Ranking antibody variants against a Streptomyces aldolase/citrate lyase family protein

A lone tyrosine stood out in the binding site on this Streptomyces aldolase/citrate lyase family protein, the only aromatic residue on a mostly helical surface rich in charged side chains. All structures and binding effects described here were computed, and none was tested by experiment.

Target sequence: MTSETRENGLSTTPLTWLYVPGDRPARVEKALSAGADVVLVDLEDAVASDGKEYARAAVVELLSEPVPVPVHVRVNHLDGPWGAHDVAALAGLPHLSGLRLPKSRGPEDVRRAAVACGGAPVPELYPILE

Starting antibody Fv: VH: QVQLVQSGAEVKKPGASVKVSCKASGYTFTSHKINWVRQAPRQGLEWMGMINPSNGETRYAQKFKDRVTMTRDTSTSTVYMELSSLRSEDTAVYYCARQRYRFYPIYMVYWGQGTLVTVSS VL: DIVMTQTPLSLSVTPGQPASISCRSSESLVDSDGIDQLYWYLHKPGQPPQLLIYLVDVRRSGVPDRFSGSGSGTDFTLKISRVEAEDVGVYYCMQGLEYPLTFGGGTKVEIK

The two are predicted to dock like this:
Amino acid sequence: MTSETRENGLSTTPLTWLYVPGDRPARVEKALSAGADVVLVDLEDAVASDGKEYARAAVVELLSEPVPVPVHVRVNHLDGPWGAHDVAALAGLPHLSGLRLPKSRGPEDVRRAAVACGGAPVPELYPILE
Amino acid sequence: QVQLVQSGAEVKKPGASVKVSCKASGYTFTSHKINWVRQAPRQGLEWMGMINPSNGETRYAQKFKDRVTMTRDTSTSTVYMELSSLRSEDTAVYYCARQRYRFYPIYMVYWGQGTLVTVSS
Amino acid sequence: DIVMTQTPLSLSVTPGQPASISCRSSESLVDSDGIDQLYWYLHKPGQPPQLLIYLVDVRRSGVPDRFSGSGSGTDFTLKISRVEAEDVGVYYCMQGLEYPLTFGGGTKVEIK
């Protein structure tokens, strides 16, 4: 769980982040109600290769309904067999707050993710330098 | 949008069979299991069984296993529930319902509108 | 099969007053991740069952905060802090731990 600060009158309250594997939908659902300010759902390192398609489908189903907190999704690397499919499935979902792009090397990776959205609206893209 | 549209109300005599259809749309038909739940007048909700449309595998509640058959037609995205040897106690509203997630956790969130089956002599 | 037992069978509640519904399972509903697989549905005549609360205490989007769930293991409770006319119907608990899926017998909530 991570936090960041926001303004609240004469005081600041840290925002909290809760990280959860996308192939565990019950844990994701609990994470959404656990009091964190943002939930990060992972399709990448926290999910084994044989669970990645399942996790993608579960997150799409989750984001088909309103969520009580902002949800970001970390997609798989665009160079692998799942990343473009992850982006295409998630692009345009109205309740998604952002996509996290693992192992980014620069602006080209952001542009590749935007292209992978196809004709769907491009969500906020957050490259992760590793 | 996930949508389940069921066939219309039916009136049957004791000893007959009924086959209720449930047409799915708005998602990949074979990706999620479909459950059947009924509610008889002044009775509770009762799970009857489920079908996995990808391979046709079924599970039935013990109470119904000798009288119920669930099938699917992938070309029309439709599941069917057939209940045979009907009795007056089988008068109920029958619902199809899709699980929210493909595998787990197991709960129903998308429901058909219900099909009233009346069994009377 | 996991048997689900609800009490009471019915409640007649003055508008604005609280209601409490108990659900007990014959076996623990805790899964391998430590999460209880207990769900609450509301069934109104002429409508399909509606999911209210999933995984014991998580309200579905659009469900008013006067509804709350609690419990663990084999004992679970649904509370309505102030019953309103729109809350009338039959409430069911359901376990989702294993097939066959099983419901409690239902609790009818009425306004008196």
């Amino acid at each position: 769980m991570t936090s960041e600060t926001r303004e609240n009158g004469l005081s600041t309250t840290p925002l909290t982040w809760l990280y959860v594997p996308g192939d565990r939908p019950a844990r994701v659902e609990k994470a959404l109600s656990a009091g964190a300010d943002v939930v990060l759902v992972d399709l990448e390192d926290a999910v084994a290769s044989d669970g990645k398609e399942y996790a993608r489908a579960a997150v799409v189903e989750l984001l088909s309904e309103p969520v009580p907190v902002p949800v970001h999704v970390r997609v798989n690397h665009l160079d692998g067999p799942w990343g473009a499919h992850d982006v295409a499935a998630l692009a345009g979902l109205p309740h998604l707050s952002g996509l996290r792009l693992p192992k980014s090397r620069g602006p080209e990776d952001v542009r590749r993710a935007a292209v992978a959205c196809g004709g769907a609206p491009v969500p906020e893209l957050y490259p992760i330098l590793e | 949008q996930v949508q389940l549209v069921q066939s219309g109300a039916e009136v049957k005599k004791p000893g007959a069979s009924v086959k209720v259809s449930c047409k799915a749309s708005g998602y990949t038909f074979t990706s999620h299991k479909i459950n059947w739940v009924r509610q008889a007048p002044r009775q509770g909700l009762e799970w009857m069984g489920m079908i996995n449309p990808s391979n046709g595998e079924t599970r039935y509640a013990q109470k119904f296993k000798d009288r119920v058959t669930m099938t699917r037609d992938t070309s029309t995205s439709t599941v069917y529930m057939e209940l045979s040897s009907l009795r007056s106690e089988d008068t109920a509203v029958y619902y199809c319902a899709r699980q929210r997630y493909r595998f787990y956790p197991i709960y129903m969130v998308y429901w058909g509108q219900g099909t009233l089956v009346t069994v009377s002599s | 099969d996991i048997v689900m037992t609800q009490t009471p069978l019915s409640l007649s509640v003055t508008p604005g007053q609280p209601a409490s519904i108990s659900c007990r399972s014959s076996e623990s509903l805790v899964d391998s991740d430590g999460i209880d697989q207990l769900y609450w549905y509301l069934h109104k005549p002429g409508q399909p069952p509606q999911l209210l609360i999933y995984l014991v205490d998580v309200r579905r989007s659009g469900v008013p905060d006067r509804f709350s769930g609690s419990g663990s293991g084999t004992d679970f409770t649904l509370k309505i802090s102030r019953v309103e006319a729109e809350d009338v119907g039959v409430y069911y608990c359901m376990q989702g731990l294993e097939y066959p899926l099983t419901f409690g017998g239902g609790t009818k909530v009425e306004i008196k």

Binder residues carry H: for the heavy chain or L: for the light chain, and target residues have no prefix. Numbering is sequential along each chain. Each candidate was built from the best design so far, called the reference, and compared with it.

The first candidate carried H:R98N in CDR-H3, and its predicted hold on the target was looser than that of the starting design. H:Arg98 had formed a salt bridge with Glu61, whereas the shorter, neutral asparagine found no lasting partner. Nearby contacts also rearranged, but losing the charge pair was the likeliest cost. The arginine stayed.

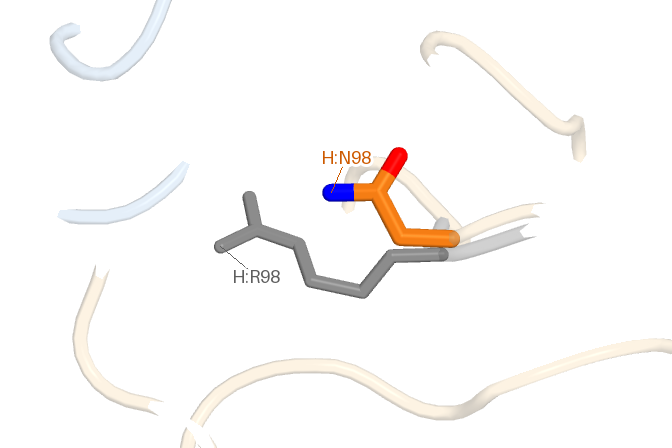
H:R98N is shown with the old binder laid onto the new pose, the old side chain gray and the new one orange; target residues, blue in close-ups, are too distant to appear here. Throughout, dashed lines are the polar contacts of just the one model drawn; a bond that most other predictions lack is treated as absent in the text.

Swapped into the reference, L:V58I in CDR-L2 boosted predicted binding. The valine had only grazed Glu29, Lys30 and Ser33, while isoleucine, one carbon larger, settled against Glu29 and Lys30. Even charged residues have hydrocarbon stems, and covering them apparently outweighed the loss of a few heavy-chain contacts, including the hydrogen bond from H:Tyr107 to Glu29. This candidate became the reference.

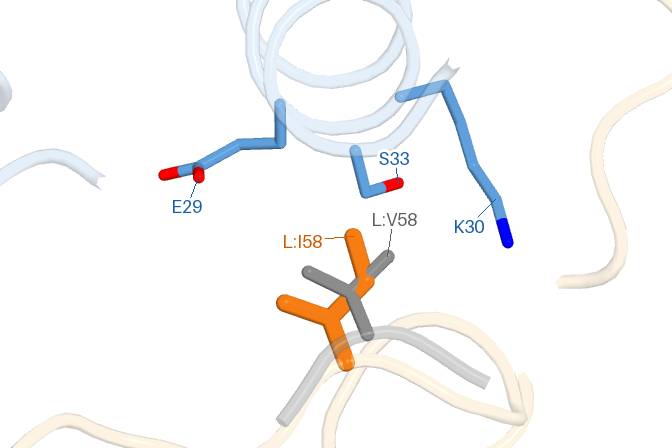
L:V58I is shown with target residues Glu29, Lys30 and Ser33.

With H:R100Q and H:Y101L together in CDR-H3, the modeled grip on the target loosened sharply. H:Arg100 had paired with Glu29, lain against Glu61 and hydrogen-bonded to the Leu62 backbone, but glutamine merely brushed Glu65. H:Tyr101 had spanned Pro25, Ala58 and Glu61 and hydrogen-bonded to Glu29, of which leucine kept only the Glu61 contact. Both edits removed interactions, so the damage could not be assigned to either alone. Both were discarded.

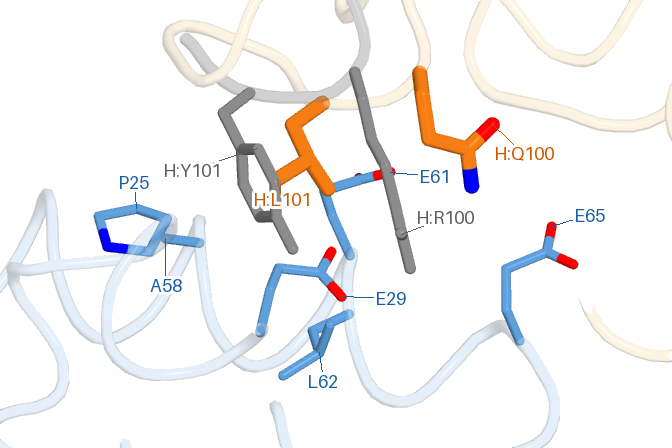
H:R100Q and H:Y101L are shown with Pro25, Glu29, Ala58, Glu61, Leu62 and Glu65 of the target.

L:Q37Y in CDR-L1 gave a binder predicted to be on par with the reference. The tyrosine rested against Ala26, which the glutamine had scarcely reached, but the salt bridge between L:Asp33 and Arg24 disappeared. The gain in packing may have been offset by that loss, and the edit was not kept.

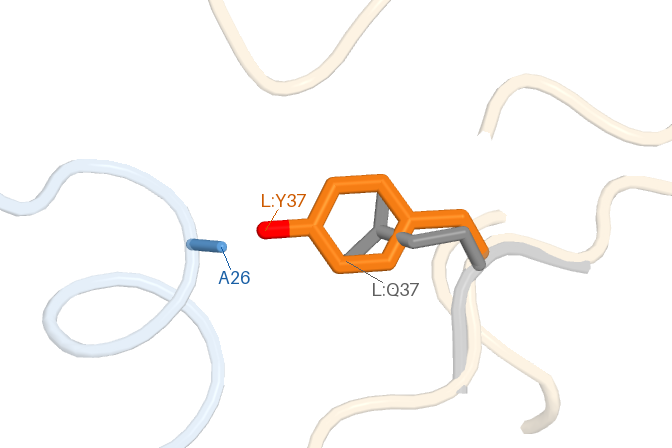
L:Q37Y is shown beside target residue Ala26.

H:Y101H was predicted to disfavor complex formation. Histidine still touched Pro25 and hydrogen-bonded to both Glu29 and Glu61, but the smaller ring no longer reached Ala58. The salt bridges from H:Arg98 to Glu61 and from H:Arg100 to Glu29 were also lost. Tyrosine therefore seemed to fill this spot better and to support its neighbors, which an added hydrogen bond did not make up for. The reference stood.

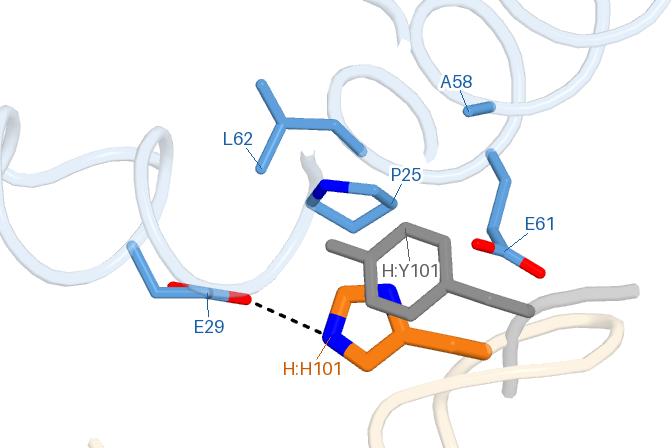
H:Y101H is shown among Pro25, Glu29, Ala58, Glu61 and Leu62 of the target.

Judged against the reference, the L:I58H candidate had a looser computed hold. Histidine preserved the packing against Glu29 and Lys30 and added hydrogen bonds to Ser33 and the Glu29 backbone, so the contacts did not explain the result. One possibility is that shielding a polar ring from water cost more than those bonds returned. Isoleucine remained.

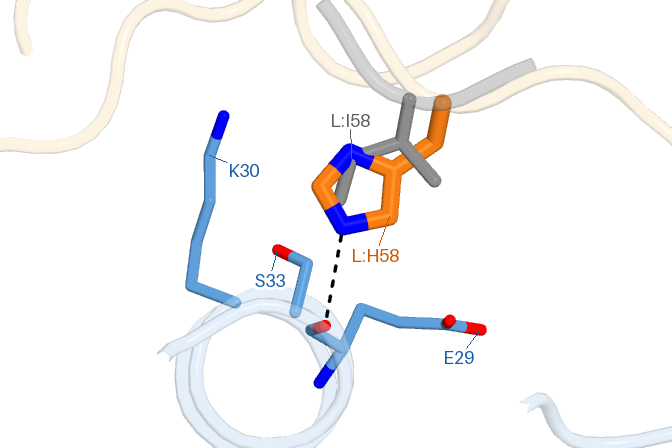
L:I58H is shown with target residues Glu29, Lys30 and Ser33.

Introduced into CDR-H3 of the reference, H:Y104L improved modeled binding. H:Tyr104 had made a backbone hydrogen bond with the target's Tyr54, while leucine only skimmed Pro25 and Tyr54. Elsewhere, H:Arg100 gained a salt bridge to Glu61 and a hydrogen bond to its backbone, and H:His32 came to rest against it. The benefit may thus have been indirect, although H:Tyr110 lost its hydrogen bond to Glu61 and L:Arg60 its salt bridge to Glu65. The edit was carried forward alongside L:V58I.

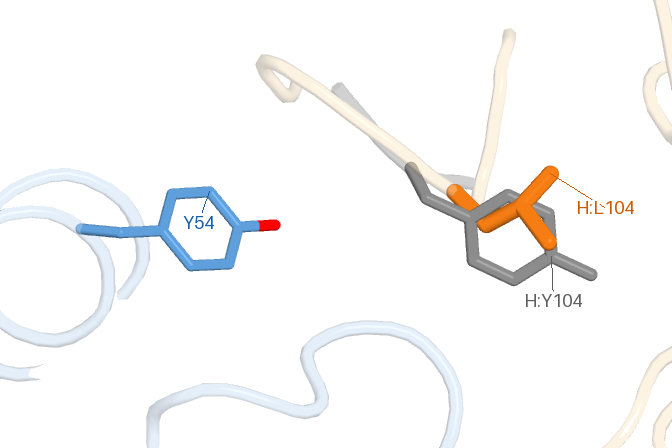
H:Y104L is shown near the target's Tyr54.

The predicted grip of the H:F103E candidate neither tightened nor loosened. Phenylalanine and glutamate both lay against the target's Tyr54, suggesting that this CDR-H3 contact did not require an aromatic ring and could tolerate a charge. The reference was unchanged.

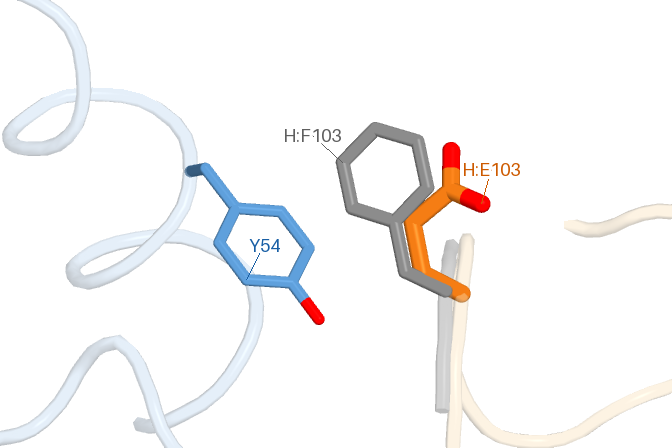
H:F103E is shown with the target's Tyr54.

H:H32L in CDR-H1, combined with H:F103E, gave a binder expected to be better than the reference. Leucine lay against Glu61 as histidine had, and H:Glu103 maintained the contact with Tyr54. Meanwhile H:Arg100 traded its salt bridge to Glu29 for one to Glu65. Because H:F103E alone had made no clear difference, the gain pointed to H:H32L, either by itself or in cooperation with the glutamate. Both edits entered the reference.

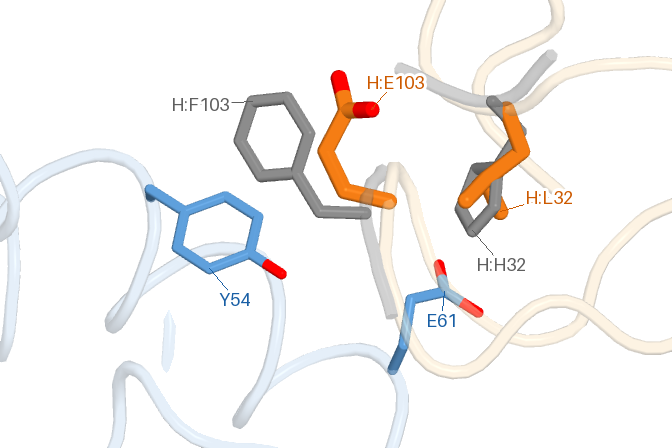
H:H32L and H:F103E are shown with target residues Tyr54 and Glu61.

The framework edit L:Y54M was predicted to leave complex formation about the same. L:Tyr54 had pressed against Glu29 and hydrogen-bonded to it, whereas methionine hardly met it. H:Tyr107 picked up a hydrogen bond to Glu29 and may have compensated, though H:Arg100 lost its salt bridges to Glu61 and Glu65. The tyrosine was retained.

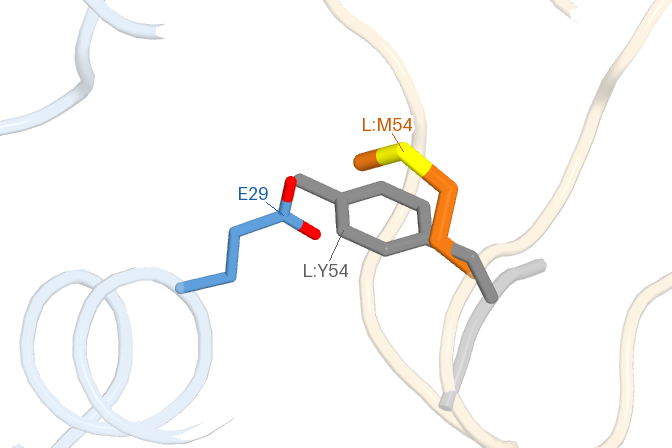
L:Y54M is shown beside target residue Glu29.

The candidate pairing H:E103P with the CDR-L1 edit L:D33E had a looser modeled hold than the reference. Proline still touched the target's Tyr54, and L:Glu33 formed salt bridges with Arg24 and Arg27, where aspartate had bridged only to Arg24. However, H:Arg102 lost its salt bridge to Glu53 and its packing against Tyr54. Proline restricts the backbone and might have reshaped CDR-H3, but neither edit was tried alone. The pair was dropped.

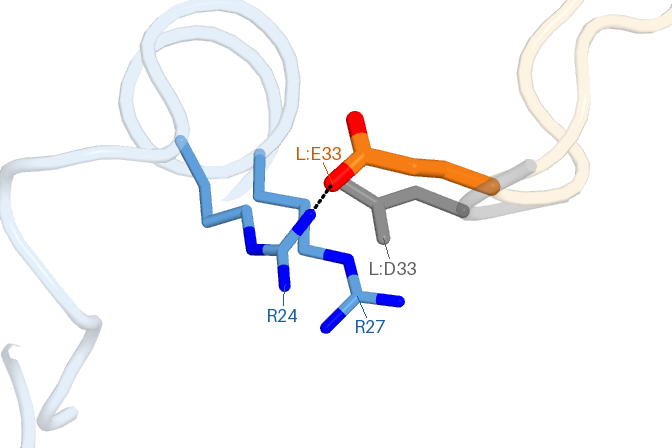
L:D33E is shown with target residues Arg24 and Arg27.

Placed in the reference, H:V109T did not appreciably alter computed binding. This CDR-H3 valine had only a glancing contact with Glu65, and the similarly sized threonine had no persistent one. Salt bridges from H:Arg98 and H:Arg100 were lost or exchanged, so the contacts alone did not account for the even result. Valine stayed.

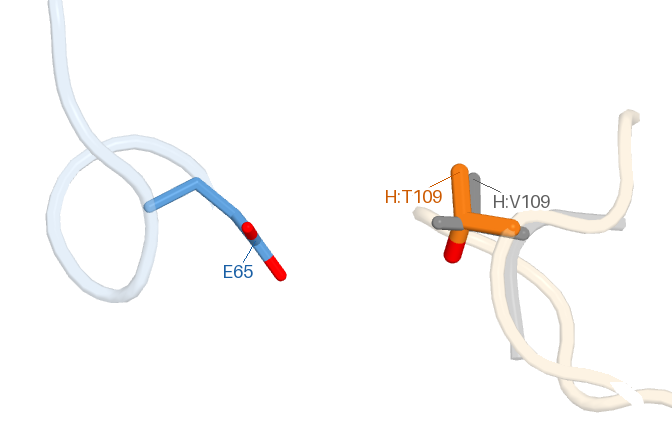
H:V109T is shown near target residue Glu65.

With H:P105Y in CDR-H3 and L:D57F in CDR-L2, the predicted grip loosened greatly. Tyrosine kept the proline's contacts with Pro25 and Ala26 and added a hydrogen bond to the Ala26 backbone, while phenylalanine replaced the salt bridge to Lys30 with simple packing. The binder shifted on the target, and Glu61 lost its contact with H:Leu32 and its salt bridges to H:Arg98 and H:Arg100. Added bulk may have displaced the interface, though the share of each edit was unknown. Neither was kept.

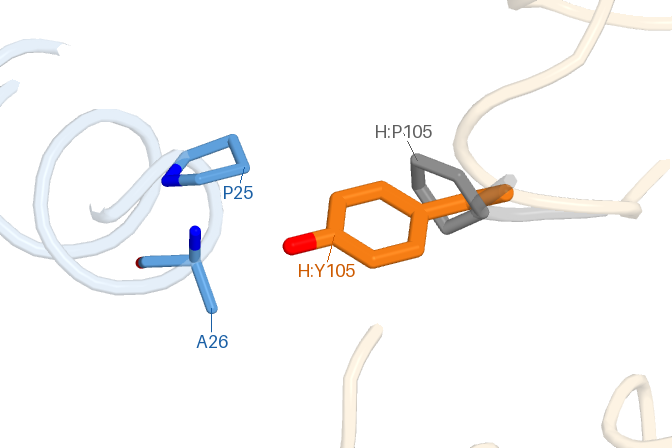
H:P105Y is shown with target residues Pro25 and Ala26, the old binder laid onto the new pose.

L:Y54H yielded a binder expected to roughly match the reference. Histidine reproduced both the packing and the hydrogen bond of tyrosine at Glu29. Since methionine had fared similarly without that bond, this framework position appeared tolerant of quite different side chains. The reference again stood.

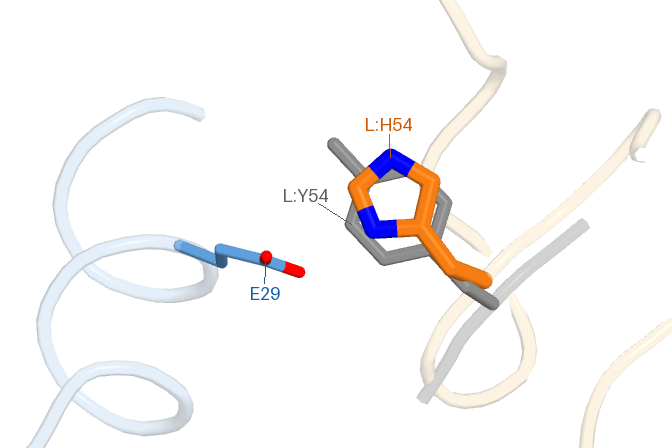
L:Y54H is shown with target residue Glu29.

L:D33S left predicted complex formation essentially unaffected. Serine exchanged the aspartate's salt bridge to Arg24 for a hydrogen bond, stayed against Arg27 and added a backbone hydrogen bond there. Neutral polar contacts seemed able to stand in for the charge pair. The edit was not adopted.

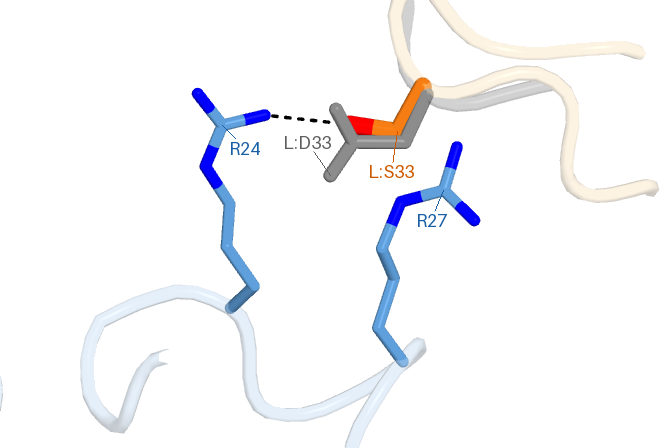
L:D33S is shown with target residues Arg24 and Arg27.

The best design overall carried L:V58I, H:Y104L, H:H32L and H:F103E. It was predicted to bind far better than the starting design, and its interface was modeled with confidence.

Final antibody Fv: VH: QVQLVQSGAEVKKPGASVKVSCKASGYTFTSLKINWVRQAPRQGLEWMGMINPSNGETRYAQKFKDRVTMTRDTSTSTVYMELSSLRSEDTAVYYCARQRYRELPIYMVYWGQGTLVTVSS VL: DIVMTQTPLSLSVTPGQPASISCRSSESLVDSDGIDQLYWYLHKPGQPPQLLIYLVDIRRSGVPDRFSGSGSGTDFTLKISRVEAEDVGVYYCMQGLEYPLTFGGGTKVEIK

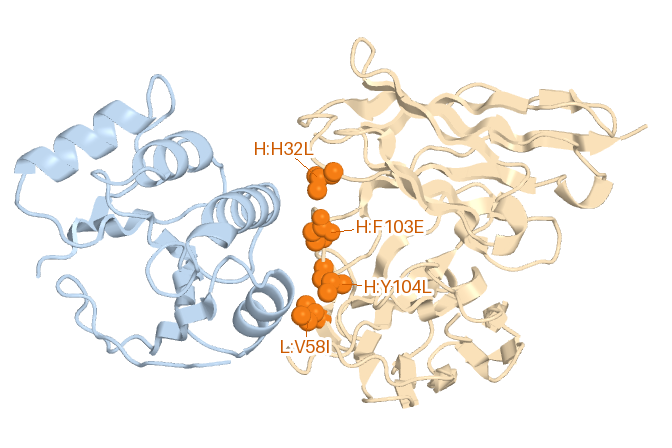
The whole final complex is shown with the target pale blue, the binder pale orange and the side chains that differ from the start as orange spheres.

Taken together, the predictions favored a binder that met the target's glutamates with CDR-H3 arginines: H:Arg98 at Glu61, H:Arg100 at Glu61 and Glu65, and H:Arg102 at Glu53. They also favored the large ring of H:Tyr101, reaching from Pro25 and Glu29 across to Ala58 and Glu61. Medium-sized aliphatic side chains did well around this core, with L:Ile58 against Glu29 and Lys30, H:Leu104 near Tyr54 and, alongside H:Glu103, H:Leu32 against Glu61. Positions H:103, L:33 and L:54 each accepted some change in chemistry.

The models argued against asparagine at H:98, histidine at H:101 or L:58, and shortening H:Arg100 and H:Tyr101 together. They likewise favored keeping compact H:Pro105 against Pro25 and Ala26, and acidic L:Asp57 paired with Lys30, over putting bulky aromatics at both positions.